Biochemist: A tyrosine sits on a strand just past an arginine and an asparagine in a loop. Whose surface is this?

Structural biologist: It belongs to our target, a LytTr DNA-binding domain-containing protein from Arcicella, possibly just one domain of it. Every structure and binding outcome here is computed; none is measured.

Biochemist: The target reads: MNLQPLRPAPFGNFTVKVINLLGKKYLLVPDQAKMRRVLLKDIVRLEGVRNYTLIHLTNGEVMISSRTLKVYDYVLEGADFLRIHKAHLINMKCLHRYEAEGMFAVMQNKDKISISRRKRKDFQDRIAIK

The starting antibody Fv reads: VH: QVQLQQSGAELSKPGASVKMSCKASGYTIDDVEMHWIKQRPGQGLEWIGYIVPEVGDTEYNQNFKDKATLTADKSSSTAYMELSSLTSEDSAVYYCARDTITGLYWGQGTTLTVSS VL: DIQLTQSPSSLAVSAGDNVTMSCKSSQSVLHKVLRRNFLAWYQQKPGQSPKLLIYWASSRHSGVPDRFTGSGSGTDFTLTISRVQVEDLAIYYCHQFLSRNTFGGGTKLEIK

The predicted pose of the binder on its target:
Amino acid sequence: MNLQPLRPAPFGNFTVKVINLLGKKYLLVPDQAKMRRVLLKDIVRLEGVRNYTLIHLTNGEVMISSRTLKVYDYVLEGADFLRIHKAHLINMKCLHRYEAEGMFAVMQNKDKISISRRKRKDFQDRIAIK
Amino acid sequence: QVQLQQSGAELSKPGASVKMSCKASGYTIDDVEMHWIKQRPGQGLEWIGYIVPEVGDTEYNQNFKDKATLTADKSSSTAYMELSSLTSEDSAVYYCARDTITGLYWGQGTTLTVSS
Amino acid sequence: DIQLTQSPSSLAVSAGDNVTMSCKSSQSVLHKVLRRNFLAWYQQKPGQSPKLLIYWASSRHSGVPDRFTGSGSGTDFTLTISRVQVEDLAIYYCHQFLSRNTFGGGTKLEIK
């Protein structure tokens, strides 16, 4: 019974979460003064801009969230998303290819995302399992 | 709407410390950063820093790194700023302001007077 | 660090005049993905806290009269006030929030 938007809490009690609804997984995201349900499969990647997060959707929309990328990294830990850069969290189901020369993840929407040196091994290990 | 209520005016002596508060009320679904800004009498606005209460992260203007300490208490929806080693240069109005990615929404200010 | 330079530092005009003030940034404040300039204008009347007038360089905040117009992009920004009213007596500040936070020095508007 998690169909209601999360009630916003006073200062610092704000909750972003993954919910299951009718066999589909959604991310609950603050979008201006409202919570929005976004299908996980529709999220290509998340991008940190200071303490805001840009959520790039498969339809080309970019949502702006007032939560840090760290929050989404934690919330999406079990959902086939991978942090590949301090500013980039990608949906592994939306990964098109790995460009080893130059260390880029190329997403299905053609975005080319740099993989930081610190994250290279984790990324390589993750794509090897598939 | 988020409303910001700041603590009352402070009168302090040089060398002391002061801790002022900023209480948020209302829903803050789009708020990530709580900012603090200094304005000396007849002067412009000077950014001190911010805190991200959700994760506890802070960032400071370099000029205030050794002067100001920002904290927050999530259970009471209150942000705090402590100013240490007070001098007359610290006499000012101090604002808290919430960030909404469109700009800042300001509290009413706390006046600090530092005199011998 | 992105520096903001406002000009003029002050001006005095008659009620009904049009005024223009400038804010220049040392680096672009345009966010490439969002295609928004992370620049705002605030009005601070005597004895009051600053109030948001314009966000994203040109969008008026709710309740701001349409005689306030923000314009510009990248590094050069302008606030224009048409048909200035007596209640517009204030100091106007620009603010960038693309990289940390910086305020301009302010432009004081006086009404003769």

Numbering is sequential along each chain. Antibody residues are marked heavy or light, and all others are the target's.

The first trial replaces heavy E with F at position 54, which rests against R67, and light H with Y at position 31, against V49. True or false: binding weakens.

Structural biologist: True, it is predicted to weaken. No reliable complex emerges, so the cause is unclear and the starting design remains the incumbent.

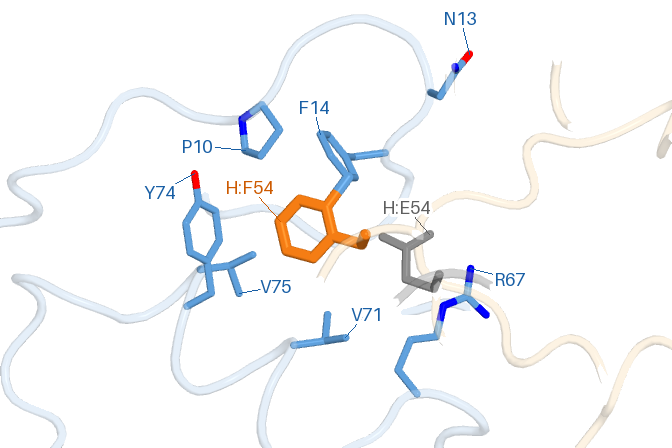
Heavy E to F at position 54 near target F14, R67 and V71, with the old side chain gray, the new orange and the target blue. In every panel, a dashed line is a polar contact in that particular model; only those that persist from model to model count as bonds in the text.

Biochemist: Take heavy I to V at position 101, which touches Y52 and I64, and light R to D at position 100, whose backbone hydrogen-bonds to R50. Tighter or looser?

Structural biologist: Looser by prediction, again without a dependable placement. Valine may be too short for that hydrophobic patch. Neither replacement stays.

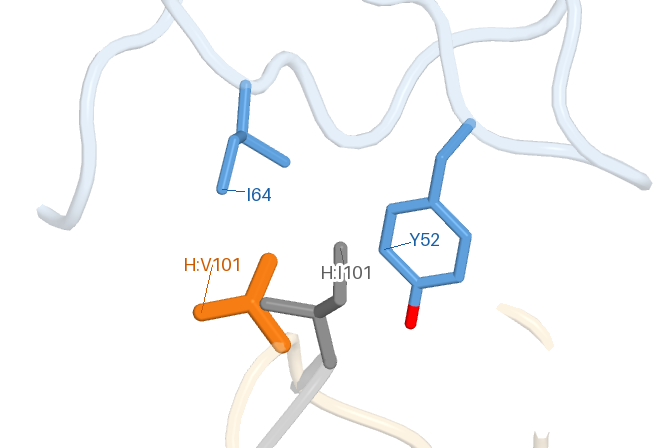
Heavy I to V at position 101, overlaid on the earlier complex, with target Y52 and I64.

Biochemist: Is binding lost with heavy D to N at position 99, hydrogen-bonded to Y52, and light V to S at position 33, against L54 and V62?

Structural biologist: No, the model has it gaining, and this becomes the incumbent. The antibody shifts: heavy N99 only grazes Y52, light S33 brushes E47 and H56, and heavy E59 forms a salt bridge with R50. The benefit may lie in that repositioning.

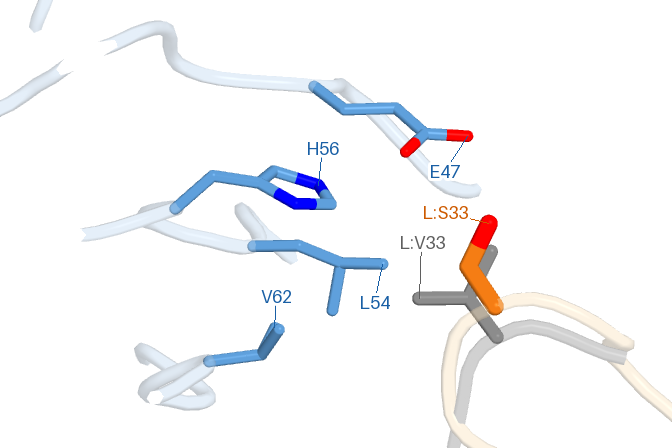
Light V to S at position 33 with target E47, L54, H56 and V62.

Biochemist: Heavy V to I at position 32, touching N51, Y52 and S66, comes with heavy T to S at position 100, backbone-bonded to Y52. True or false: this binds more weakly.

Structural biologist: False; predicted binding barely moves. Heavy I32 adds R67 and heavy S100 keeps the backbone bond, but the heavy E59 salt bridge goes. Gains and losses seem to cancel, and the incumbent stands.

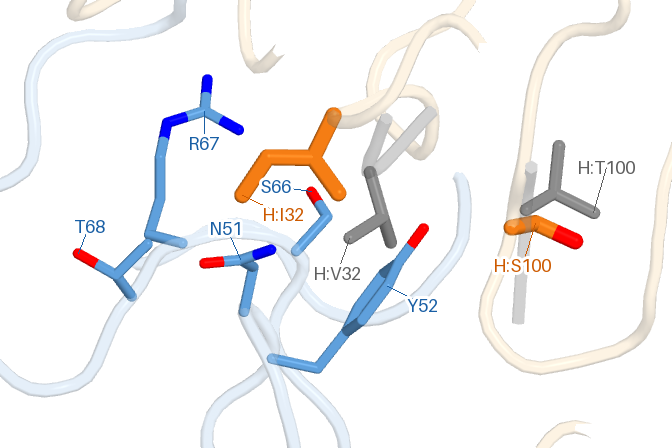
Heavy V to I at position 32 and T to S at position 100 with target N51, Y52, S66 and R67.

Biochemist: Consider heavy D to E at position 30, against Q32; heavy V to L at position 55, against F11 and F14; and light N to D at position 101, which lacks a steady contact. Tighter or looser?

Structural biologist: Tighter in the model, so all three carry forward. With another shift, heavy E30 hydrogen-bonds to Y52, heavy L55 skims T68, and heavy D31 makes backbone bonds with N51 and S66. Light D101 forms a salt bridge with R50, a plausible contributor, though the credit can't be divided.

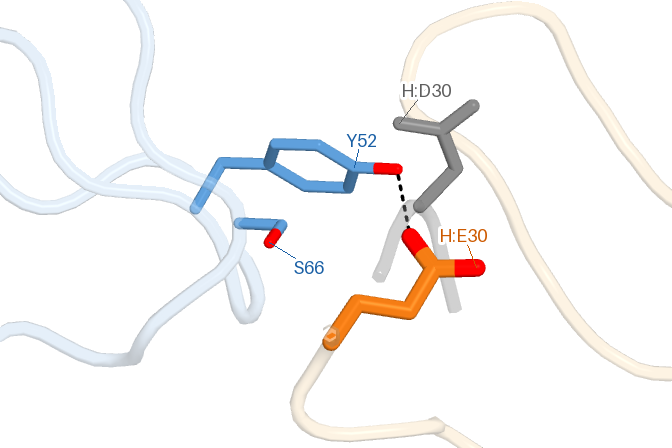
Heavy D to E at position 30, the old antibody overlaid on the new complex, with target Y52 and S66.

Biochemist: Is binding lost with heavy T to S at position 100, now grazing Y52, plus heavy I to L at position 101, which lies against Y52 and bonds to it through the backbone?

Structural biologist: No, a gain is predicted, and both are kept. Heavy S100 still only grazes Y52, while heavy L101 reaches L6, V49 and Y52. Branching farther from the backbone may suit this hydrophobic surface.

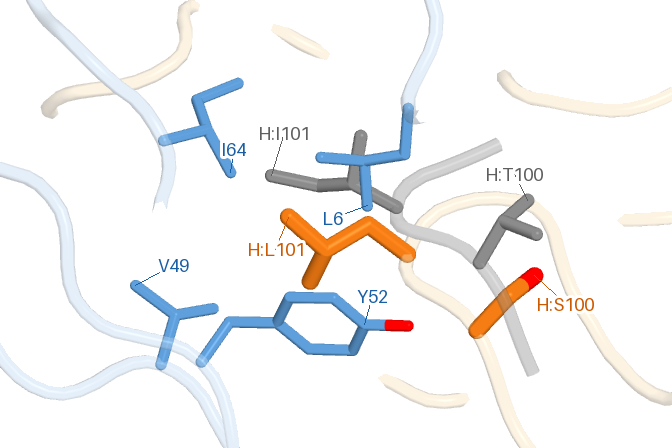
Heavy I to L at position 101 and T to S at position 100 with target L6, V49, Y52 and I64.

Biochemist: Heavy E to R at position 33, salt-bridged to R50, accompanies light F to D at position 97, backbone-bonded to R50. True or false: binding weakens.

Structural biologist: True, and the predicted drop is large. The antibody moves, and light D97 hydrogen-bonds to N51 and Y52, but heavy R33 puts positive charge beside R50. Repulsion in place of attraction probably hurts. The incumbent holds.

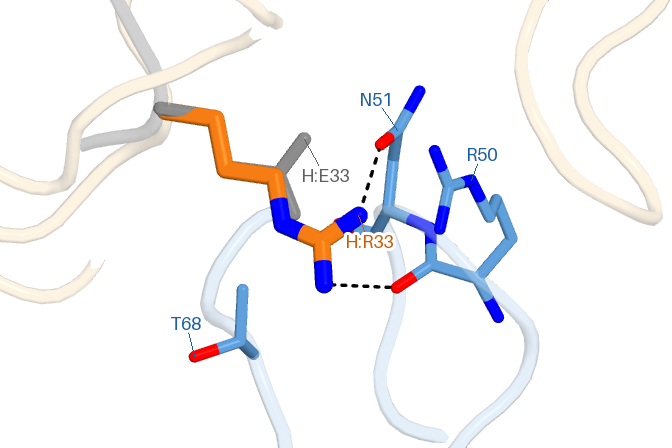
Heavy E to R at position 33, the old antibody overlaid on the new complex, with target R50, N51 and T68.

Biochemist: What about heavy L to I at position 101, touching L6, V49 and Y52, with light S to T at position 33, hydrogen-bonded to E47? Tighter or looser?

Structural biologist: Far looser, as computed, so both are dropped. Light T33 keeps the bond and adds L54, while heavy I101 retains only Y52. Lost hydrophobic reach is the likelier cause.

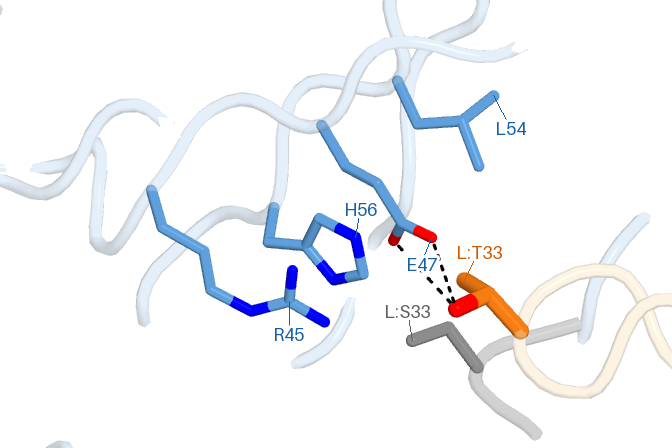
Light S to T at position 33 with target E47 and L54.

Biochemist: Is binding lost with heavy L to D at position 55, against T68 and K70; heavy S to R at position 100, grazing Y52; and light L to R at position 34, against L3 and L54?

Structural biologist: Yes, predicted binding falls steeply, with no credible docking. An arginine between leucines could be costly, but any of the new charges might be responsible. None is retained.

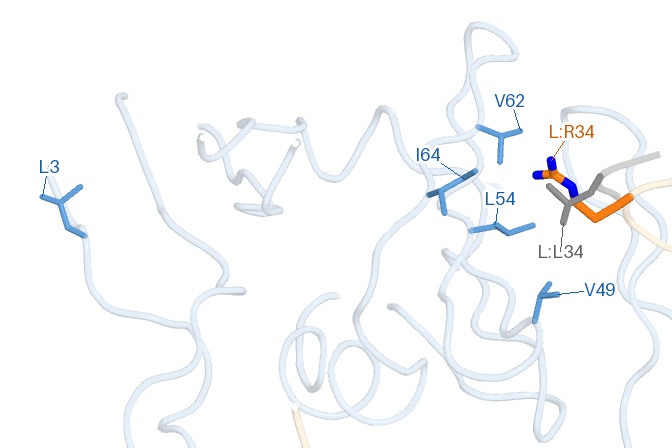
Light L to R at position 34 with target L3, L54 and I64.

Biochemist: Heavy N to H at position 99, hydrogen-bonded to N51, joins light S to W at position 33, bonded to E47. True or false: this is a weaker binder.

Structural biologist: True, much weaker by prediction. Heavy H99 leans on R50 and light W33 on E47, H56 and D111. Both hydrogen bonds vanish, as does light F97's to R50, suggesting that bulk substitutes poorly for small polar partners. The incumbent stays.

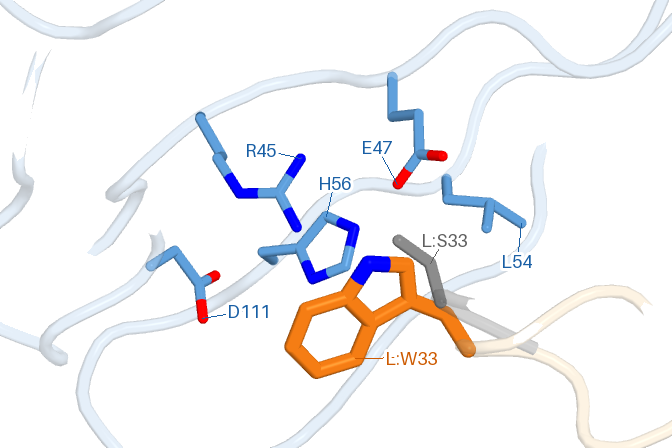
Light S to W at position 33 with target E47, H56 and D111.

Biochemist: Take heavy I to N at position 29, currently without steady contact, and light R to L at position 100, backbone-bonded to R50. Tighter or looser?

Structural biologist: Predicted tighter, making it the incumbent. Heavy N29 meets P8 and hydrogen-bonds to the G12 backbone, while heavy L101 trades V49 for I64. Light L100 keeps its backbone bond. Both the new polar contact and shedding positive charge near R50 could help.

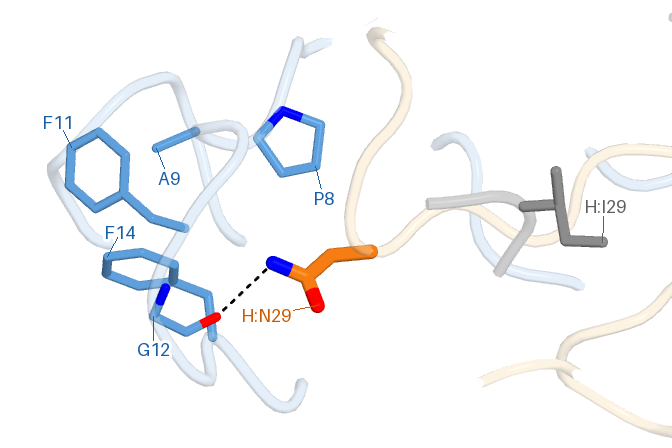
Heavy I to N at position 29, the old antibody overlaid on the new complex, with target P8 and G12.

Biochemist: Heavy D31 bonds to N51, S66 and T68 and salt-bridges R67; light L34 rests on L54. Is binding lost with heavy D to T at position 31 and light L to D at position 34?

Structural biologist: Yes, heavily in the prediction, and no trustworthy complex forms. Threonine cannot supply that salt bridge, and aspartate is a poor neighbour for leucine, so either could explain it. Both are discarded.

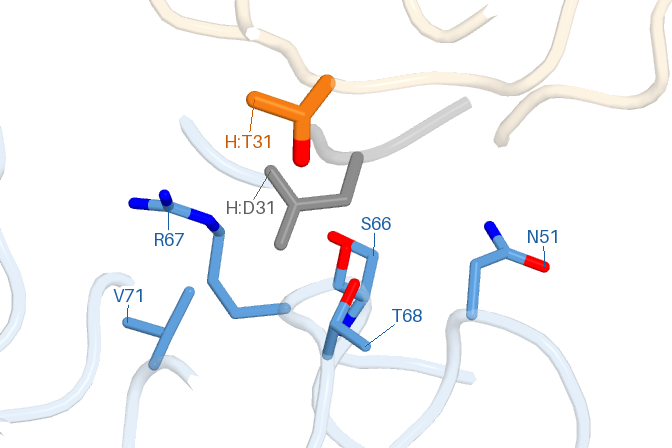
Heavy D to T at position 31, overlaid on the earlier complex, with target N51, S66, R67 and T68.

Biochemist: Heavy N to Y at position 29, contacting P8 and G12, comes with light D to L at position 101, salt-bridged to R50. True or false: binding weakens.

Structural biologist: True, as modelled. Heavy Y29 finds F14, P30 and S66 instead, and light L101 scarcely reaches R50. Those contacts apparently don't repay the lost hydrogen bond and charge pair. The incumbent remains.

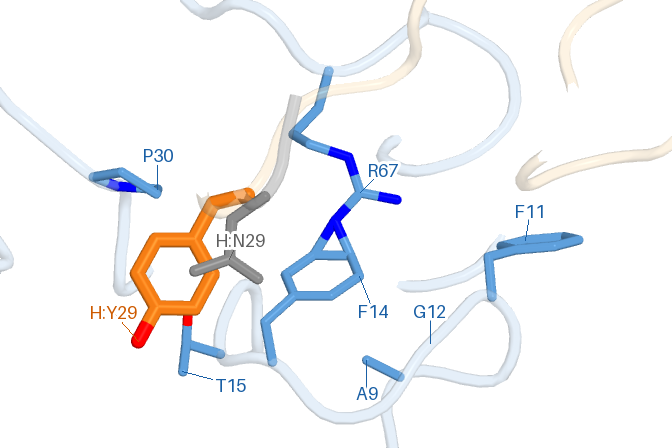
Heavy N to Y at position 29 with target G12, F14 and P30.

Biochemist: Heavy E to G at position 33, which contacts R50 and N51, accompanies heavy M to I at position 34 and light S to N at position 59, neither in steady contact. Tighter or looser?

Structural biologist: Much looser by prediction, so none stays. No new residue holds the target, and the antibody shifts, losing contacts with P8. The missing R50 salt bridge is the natural suspect.

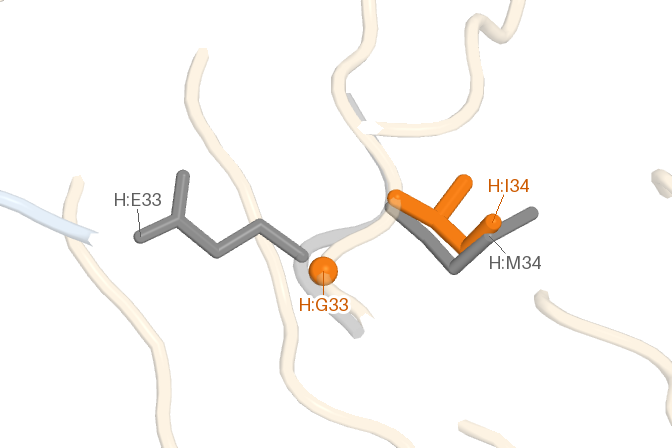
Heavy E to G at position 33 and M to I at position 34, the old antibody overlaid on the new complex, with no target residue close enough to draw.

Biochemist: Is binding lost with light R to I at position 36, against L3, and light L to E at position 100, backbone-bonded to R50?

Structural biologist: Yes, it is predicted to decline, and both are dropped. Light I36 loses L3, and light E100 keeps the backbone bond without gaining a salt bridge. Being near an arginine seems insufficient to make an acid useful.

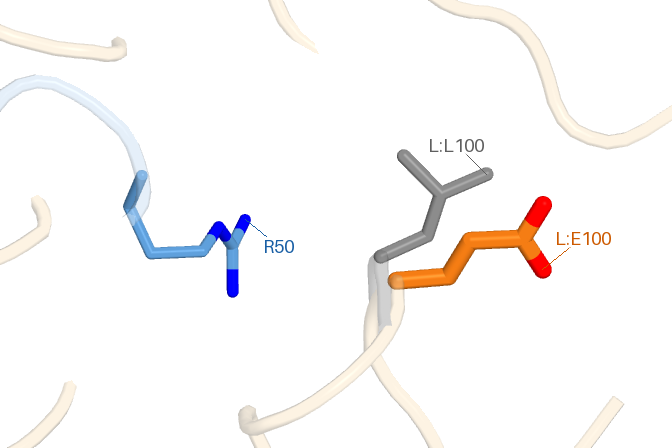
Light L to E at position 100 with target R50.

Biochemist: Which design is best overall?

Structural biologist: The incumbent from the eleventh trial, confidently modelled and predicted to bind far better than the start. It carries heavy N29, E30, L55, N99, S100 and L101, and light S33, L100 and D101.

Its sequence is: VH: QVQLQQSGAELSKPGASVKMSCKASGYTNEDVEMHWIKQRPGQGLEWIGYIVPELGDTEYNQNFKDKATLTADKSSSTAYMELSSLTSEDSAVYYCARNSLTGLYWGQGTTLTVSS VL: DIQLTQSPSSLAVSAGDNVTMSCKSSQSVLHKSLRRNFLAWYQQKPGQSPKLLIYWASSRHSGVPDRFTGSGSGTDFTLTISRVQVEDLAIYYCHQFLSLDTFGGGTKLEIK

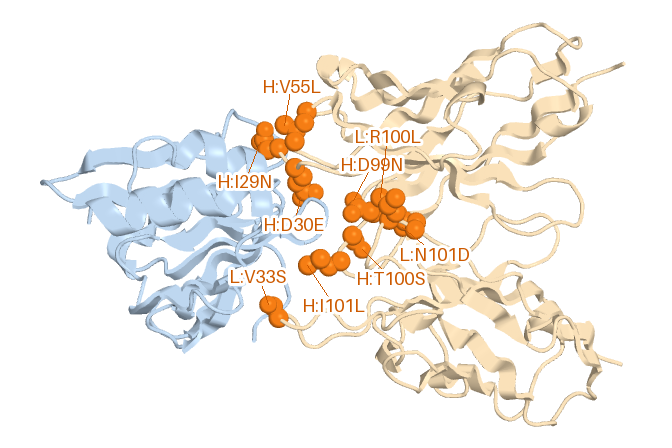
The whole final complex, with the target pale blue, the antibody pale orange and side chains that differ from the start as orange spheres.

Biochemist: So what does this target want?

Structural biologist: The replacements came in groups, so single-position preferences are inferences. The predictions favor acids that pair directly with its basic residues: heavy E33 and light D101 with R50, heavy D31 with R67, and heavy D57 with K70. They favor compact polar side chains at heavy 29, heavy 99 and light 33, bonding to G12, N51 and E47. Leucine suits heavy 101 against Y52 and I64, light 34 against L54, and heavy 55 against T68 and K70. Light 97 and 100 hold R50 through their backbones, and the best design leaves both uncharged.

The predictions argue against positive charge facing R50, removing the established acids, either charge at light 34, valine or isoleucine at heavy 101, and bulky rings in place of the small hydrogen-bonding residues.